Design review: a minibinder for a BZIP domain-containing protein

The target was a BZIP domain-containing protein from Pseudomonadota, and the sequence used may be only one domain of it. The name refers to the basic leucine zipper, a helical fold best known from DNA-binding proteins.

Target sequence: MTAVHLEDKDEILFRQIHPSFIQDGELSSQPFTPTSQAFAPTPKDEGYLSVDRSSMTSAGDSYRLFTSNGHASSAVYGVTVGEFCEQAIACIQAPIQASENQTANPAHALADYNPHKSGQQKNKAKRLKQRAIARGRLHP

The binder was a 79-residue minibinder, changed by one swap at a time, each made on the best design so far.

Starting binder sequence: SYAGLSPEAQRVVAALQEDGAEIRSWLRAGEVTLEEAEQTFSLGYEALRPFFARHFSPEEMRALDELFERLLRRFREVV

A model of the two together, with the target as the first chain:
Amino acid sequence: MTAVHLEDKDEILFRQIHPSFIQDGELSSQPFTPTSQAFAPTPKDEGYLSVDRSSMTSAGDSYRLFTSNGHASSAVYGVTVGEFCEQAIACIQAPIQASENQTANPAHALADYNPHKSGQQKNKAKRLKQRAIARGRLHP
Amino acid sequence: SYAGLSPEAQRVVAALQEDGAEIRSWLRAGEVTLEEAEQTFSLGYEALRPFFARHFSPEEMRALDELFERLLRRFREVV
Repeated sequence: MTAVHLEDKDEILFRQIHPSFIQDGELSSQPFTPTSQAFAPTPKDEGYLSVDRSSMTSAGDSYRLFTSNGHASSAVYGVTVGEFCEQAIACIQAPIQASENQTANPAHALADYNPHKSGQQKNKAKRLKQRAIARGRLHP
Repeated sequence: SYAGLSPEAQRVVAALQEDGAEIRSWLRAGEVTLEEAEQTFSLGYEALRPFFARHFSPEEMRALDELFERLLRRFREVV
């Protein structure tokens, strides 16, 4: 199946910030900003970072859907498709179909870090964190 | 030596040194370019510097700025 890339460079992609990724910054004691880890895939993510498309949902609705499925989030931040592209990270449509006890999420997308080595992924995550912080917290 | 700075400033010094060392390790491994390392480290510091300037004394800020510049220059020594 061929991946469907997001083309609108200005489209904001919403990222949920797990409570454990607040205040774990590189320079310690930043109590109100996400750490770069929030913008890097974990090993379980298989090189993809989950985001929601602002063209199809709002930051608040994205938050409510995410937390209604039992996931923890302290805040929503945003990175645009273009900001990912500047880091050579492709963004791919990845709608989630409804299933057992899981609400459909047609706005879901994936940022694909797989072409990059681990150190590159972490470096890019630091860069993307700064773009998100500069844009500001989108929810609450 | 940073022993004369406040405990909070000493923690920032340690965090900057650790962040720089981590980026330097990626640079040494060939996983990032010099330009990428410099941009990432600089963007990180510049984003935090207004917070530091509001919190720390002028003496502490001079120490942090000097450390930042020294760590940035050391990336060139890897390549």

The site on the target had two parts: a helical stretch from Ser118 to Gln130, rich in lysine and arginine, with Lys117 just before it, and a loop from Glu26 to Ser29. The starting binder met it with its first helix, the loop that follows, and its second helix. Binder Asp19 and Glu22 formed salt bridges with target Lys126, and binder Trp26 lay across target Gly119, Lys122, Asn123 and Lys126. All structures and binding changes described here were computed by a model judging predicted interfaces; nothing was measured in a laboratory.

The first mutant was E36N, on the binder's second helix, and its predicted classification was strongly affinity-reducing. The best design so far stayed as it was. Glu36 had made only slight contact with target Asn123 and Arg127, yet with Asn36 the model no longer settled on a reliable interface. Those contacts are too thin to explain so large a loss. Removing a negative charge near a basic surface may have contributed.

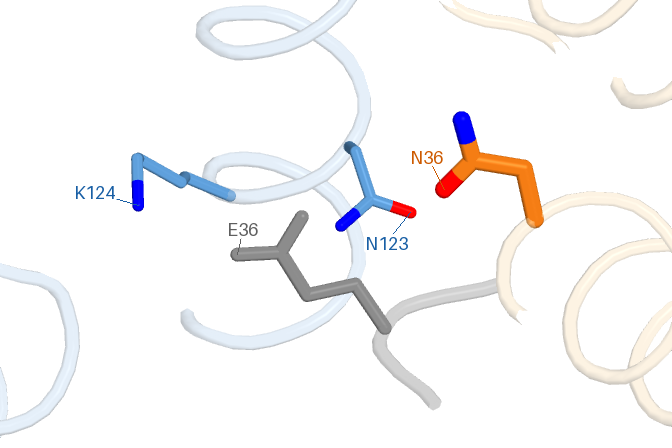
Close-up of E36N laid onto the earlier design's pose, with target residues Asn123 and Lys124; the old side chain is gray, the new one orange and the target blue. These views use one predicted model apiece and draw its polar contacts as dashes; the text goes by what most predictions agree on, which may be fewer bonds.

The E31F variant, in the binder's loop, was predicted to be a much weaker binder of the target than the best design so far, which was kept. The Glu31 side chain had hydrogen-bonded to the backbone of target Gly119 and rested against that residue. Phe31 gave no dependable pose. A bulky, nonpolar ring cannot replace the hydrogen bond of a carboxylate, which probably counted against it.

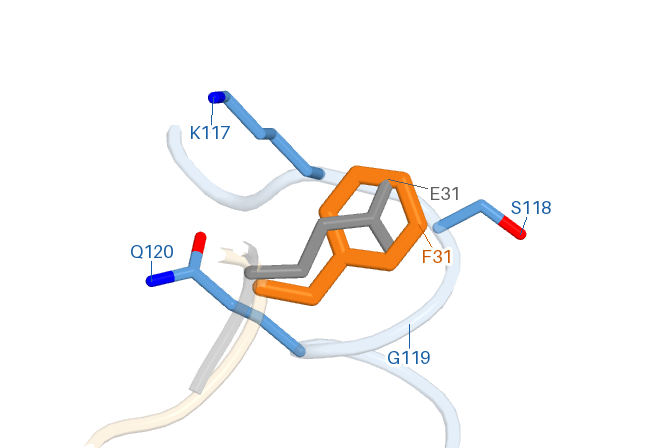
Close-up of E31F laid onto the earlier design's pose, with target residues Lys117, Ser118, Gly119 and Gln120.

Next came E22N, on the first helix; relative to the best design so far, predicted binding deteriorated sharply, and the swap was dropped. Glu22 had formed a salt bridge with target Lys126. Asn22 is shorter and uncharged, so it could not form one, and the model found no interface it could trust. The lost charge pairing is a likely reason.

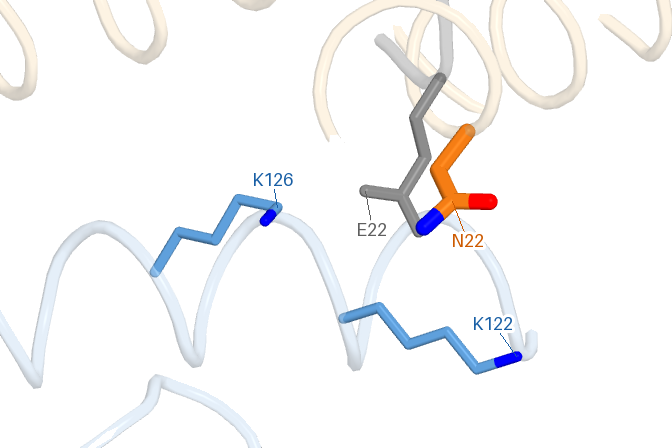
Close-up of E22N, with target residues Lys122 and Lys126.

The V32I mutant, in the loop, was classified by the model as affinity-enhancing, and it became the best design so far. Val32 had sat against target Gln120 and Asn123, and Ile32 touched the same two residues. Isoleucine has the same branched shape with one more carbon, so it may simply have filled the contact a little better.

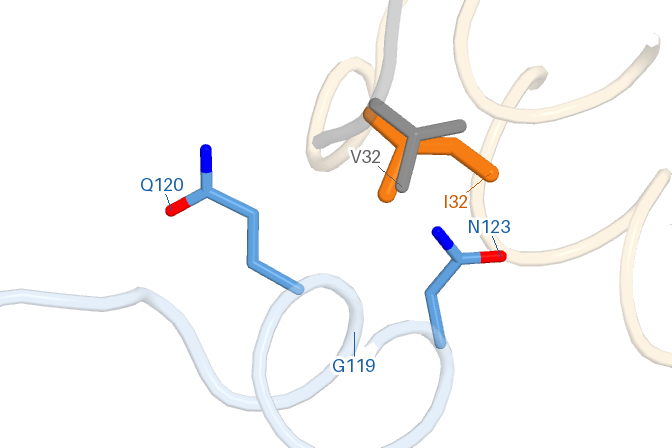
Close-up of V32I, with target residues Gly119, Gln120 and Asn123.

The L48Q variant, on the second helix, was predicted to be a stronger binder of the target than the best design so far, and it was carried forward. Leu48 had no lasting contact with the target, while Gln48 formed a hydrogen bond with target Gln30. Nearby, binder Leu43 also came to rest on target Gln130. A polar side chain able to hydrogen-bond plausibly suited this spot better than a greasy one.

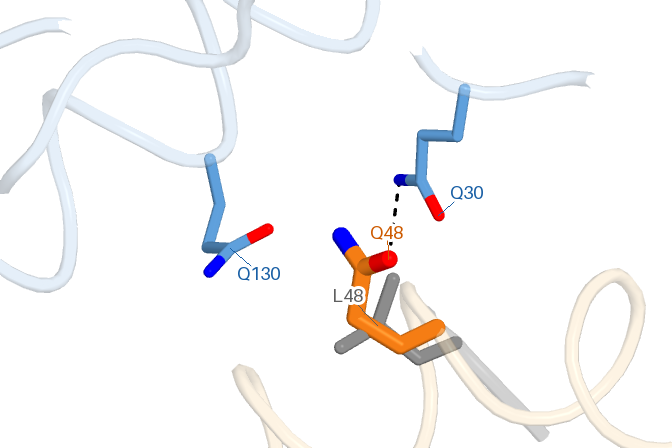
Close-up of L48Q, with target residues Gln30 and Gln130.

For T40F, on the second helix, predicted binding fell far below that of the best design so far, which stayed in place. Thr40 had hydrogen-bonded to target Asn123 and nestled against Asn123, Lys126 and Arg127. With Phe40 the model lost any convincing interface. Phenylalanine is much larger and has no hydroxyl, and either difference could have been responsible.

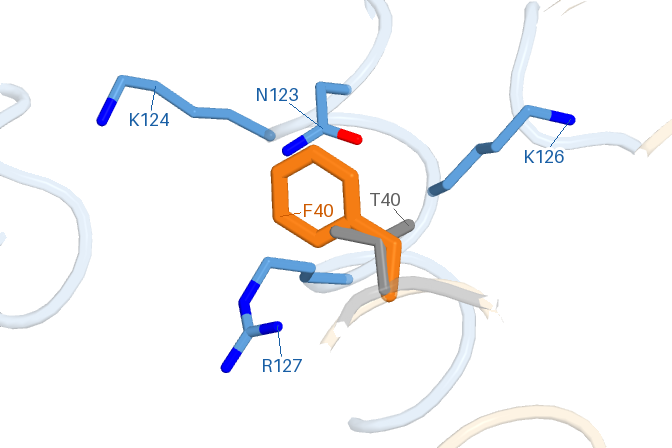
Close-up of T40F laid onto the earlier design's pose, with target residues Asn123, Lys124, Lys126 and Arg127.

The T40W mutant tested the same position, and its predicted classification was again strongly affinity-reducing, so the best design did not change. Thr40's compact contacts with target Asn123, Lys126 and Arg127 gave way to an unreliable pose. Tryptophan does carry a polar ring nitrogen, but it is larger still, which fits the idea that space was short here.

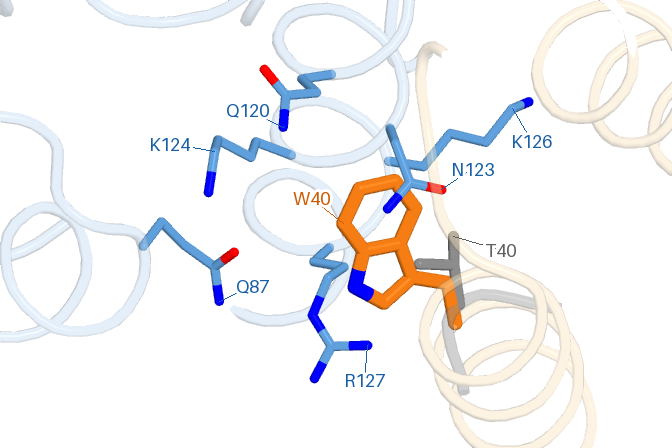
Close-up of T40W laid onto the earlier design's pose, with target residues Gln87, Gln120, Asn123, Lys124, Lys126 and Arg127.

The W26K variant, near the end of the first helix, was predicted to bind the target far more weakly than the best design so far, and it was set aside. Trp26 had covered target Gly119, Lys122, Asn123 and Lys126, a broad contact for one side chain. Lys26 left the model without a dependable interface. It gave up the large aromatic surface and put a positive charge beside two target lysines, so repulsion probably added to the loss.

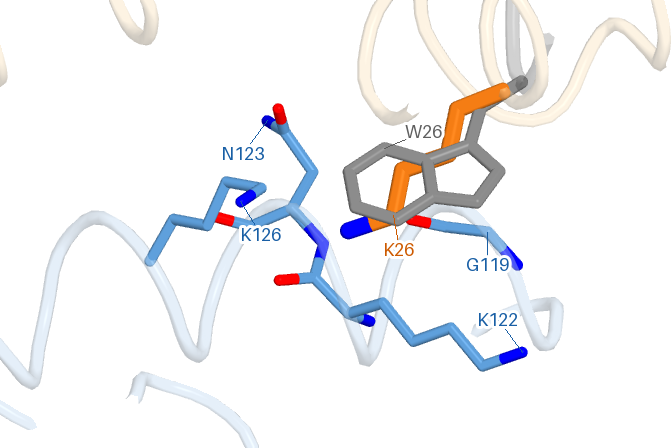
Close-up of W26K laid onto the earlier design's pose, with target residues Gly119, Lys122, Asn123 and Lys126.

With R11I, on the first helix, predicted binding was essentially unchanged, and the best design so far was retained. Arg11 had paired with target Glu26 through a salt bridge. Ile11 had no lasting contact with the target, although binder Phe51 now touched target Ser28. The salt bridge seemed to contribute little, or else the new contact made up for it.

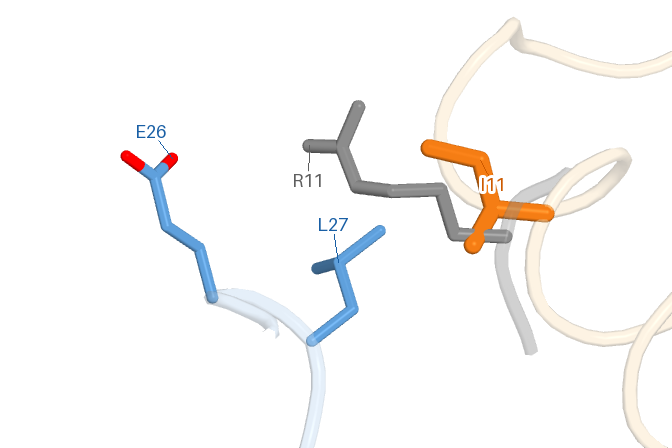
Close-up of R11I, with target residues Glu26 and Leu27.

The E22Q mutant returned to position 22, and the model classed it as affinity-reducing, a plain loss though not a collapse; the best design so far stood. Glu22 had both touched target Lys126 and formed a salt bridge with it. Gln22 kept the touch and made a hydrogen bond, but it had no charge. That suggests the negative charge mattered beyond the contact itself.

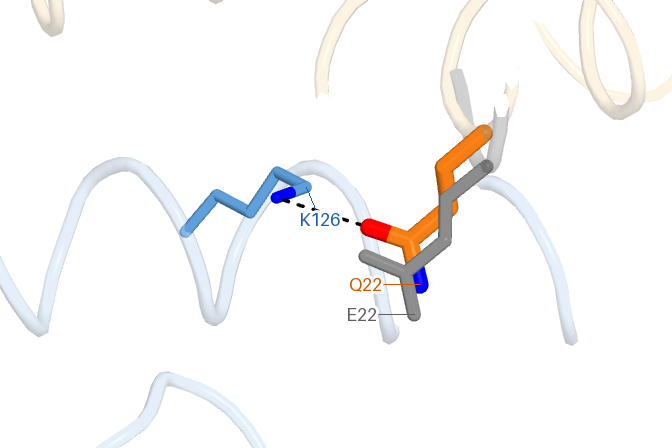
Close-up of E22Q, with target residue Lys126.

The E36Y variant was predicted to be a far weaker binder of the target than the best design so far, and it went no further. Glu36 had only grazed target Asn123, and Tyr36 produced no pose the model trusted. As with E36N, the contacts do not account for the size of the loss. Both swaps removed a negative charge, but that is only a possible cause.

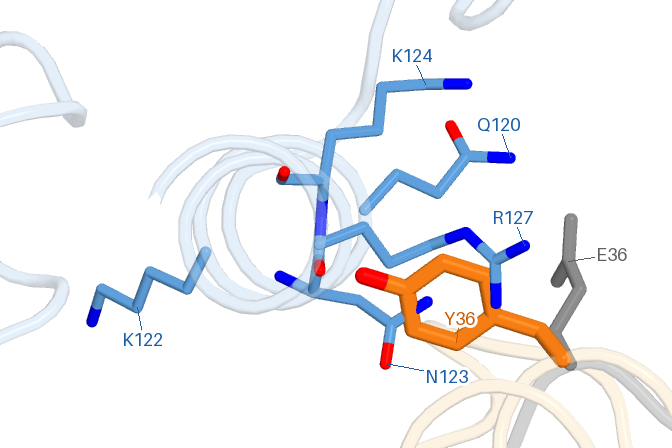
Close-up of E36Y laid onto the earlier design's pose, with target residues Gln120, Lys122, Asn123, Lys124 and Arg127.

In the case of I32M, predicted binding deteriorated heavily against the best design so far, which was kept. Ile32 had rested on target Gln120 and Asn123; Met32 held only Asn123. The neighborhood shifted too. Glu31 lost its side-chain hydrogen bond to the backbone of target Gly119, and Trp26 lost its contact with Gly119. New contacts to target Arg131 and Ala134, and a hydrogen bond from Glu31's backbone to Asn123, did not compensate. Methionine's longer, unbranched chain may have fitted this spot poorly.

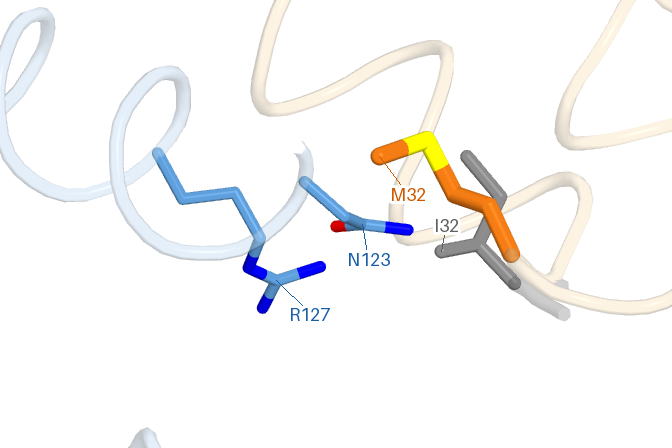
Close-up of I32M, with the old binder laid onto the new pose and target residues Asn123 and Arg127.

The R11W mutant was predicted to be affinity-neutral, so the best design so far carried on unaltered. Arg11's salt bridge with target Glu26 disappeared, and Trp11 made only glancing contact with that residue, while binder Val12 moved against it. As with R11I, losing the charge pairing carried no clear predicted cost.

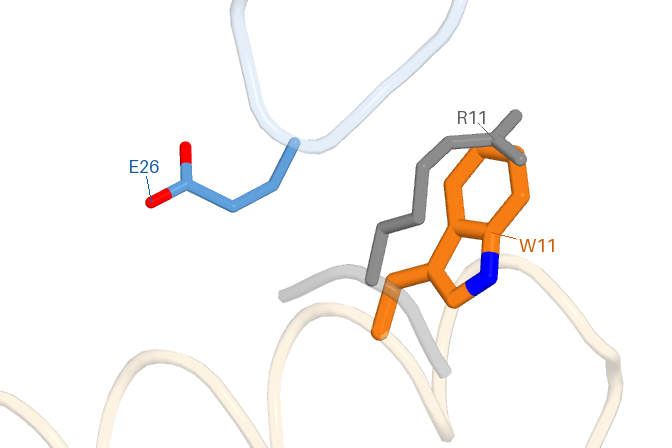
Close-up of R11W, with target residue Glu26.

The T40Y variant was predicted to be a much weaker binder of the target than the best design so far, and it was not adopted. Thr40's hydrogen bond to target Asn123 and its contacts with Asn123, Lys126 and Arg127 were replaced by a pose without confidence. Tyrosine has a hydroxyl, as threonine does, so a missing hydroxyl cannot be the whole story. Excess size fits all three aromatic swaps.

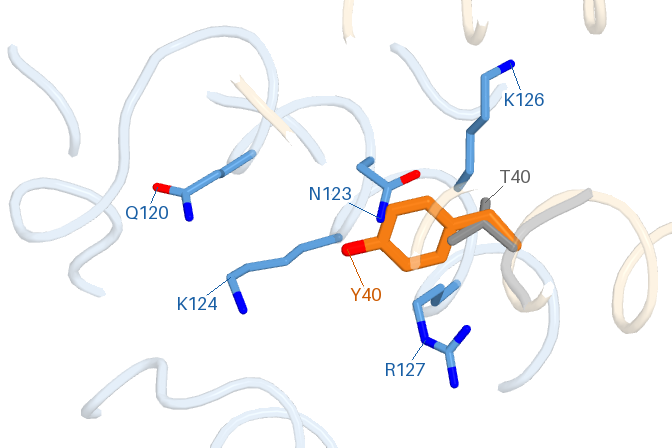
Close-up of T40Y laid onto the earlier design's pose, with target residues Gln120, Asn123, Lys124, Lys126 and Arg127.

With E31D, in the loop, predicted binding improved, and the swap was taken into the best design so far. Glu31 had touched target Lys117 and Gly119 and hydrogen-bonded to the backbone of Gly119. Asp31 kept every one of these contacts, so the list of contacts does not explain the gain. Aspartate has the same charge on a shorter side chain, which may have suited the close quarters.

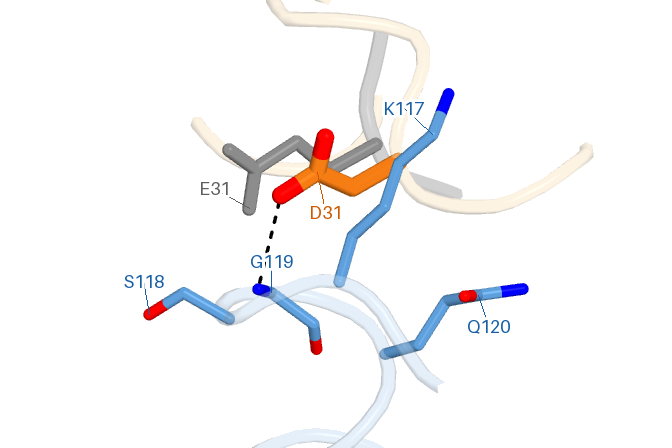
Close-up of E31D, with target residues Lys117, Ser118, Gly119 and Gln120.

The I23E mutant, on the first helix, was classified as affinity-neutral by prediction, and the best design so far remained. Ile23 had lain against target Lys126. Glu23 exchanged that for a salt bridge with Lys126 and a hydrogen bond to target Asn123, and binder Glu36 gained a hydrogen bond to target Gln120. The new polar contacts probably did no more than offset the lost packing.

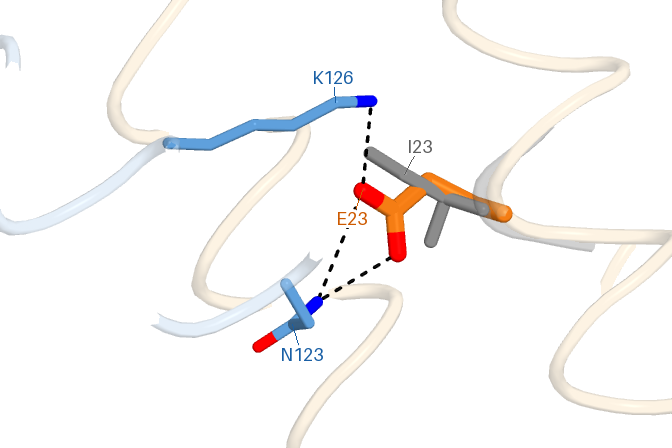
Close-up of I23E, with target residues Asn123 and Lys126.

The overall best design therefore carried V32I, L48Q and E31D, and it was predicted to bind far better than the start.

Final binder sequence: SYAGLSPEAQRVVAALQEDGAEIRSWLRAGDITLEEAEQTFSLGYEAQRPFFARHFSPEEMRALDELFERLLRRFREVV

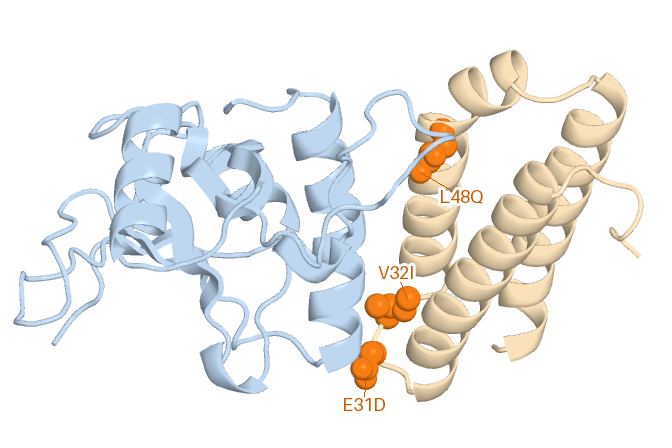
The whole final complex, with the target pale blue, the binder pale orange, and the side chains that differ from the start shown as orange spheres.

The predictions favor a binder that answers this target's basic helix with negative charge, one broad aromatic contact and small, well-fitted side chains. Position 22 wants glutamate facing target Lys126, since neutral replacements lost ground even when a hydrogen bond survived. Asp19 makes a similar salt bridge but was never varied. Position 26 favors tryptophan across target Gly119 to Lys126; only lysine was tried instead, and a positive charge there should be avoided. In the loop, position 31 wants a short acidic side chain at target Gly119, not a bulky ring, and position 32 wants a branched aliphatic one, with isoleucine ahead of valine and methionine poor. Position 40 needs something compact like threonine, and large aromatics are best avoided. Glutamate is the safe choice at position 36, though the reason is unclear. Glutamine is favored at position 48, but its hydrogen bond to target Gln30 is absent from the final predicted interface, so the cause of that gain is uncertain. Positions 11 and 23 look tolerant and offer room for other needs.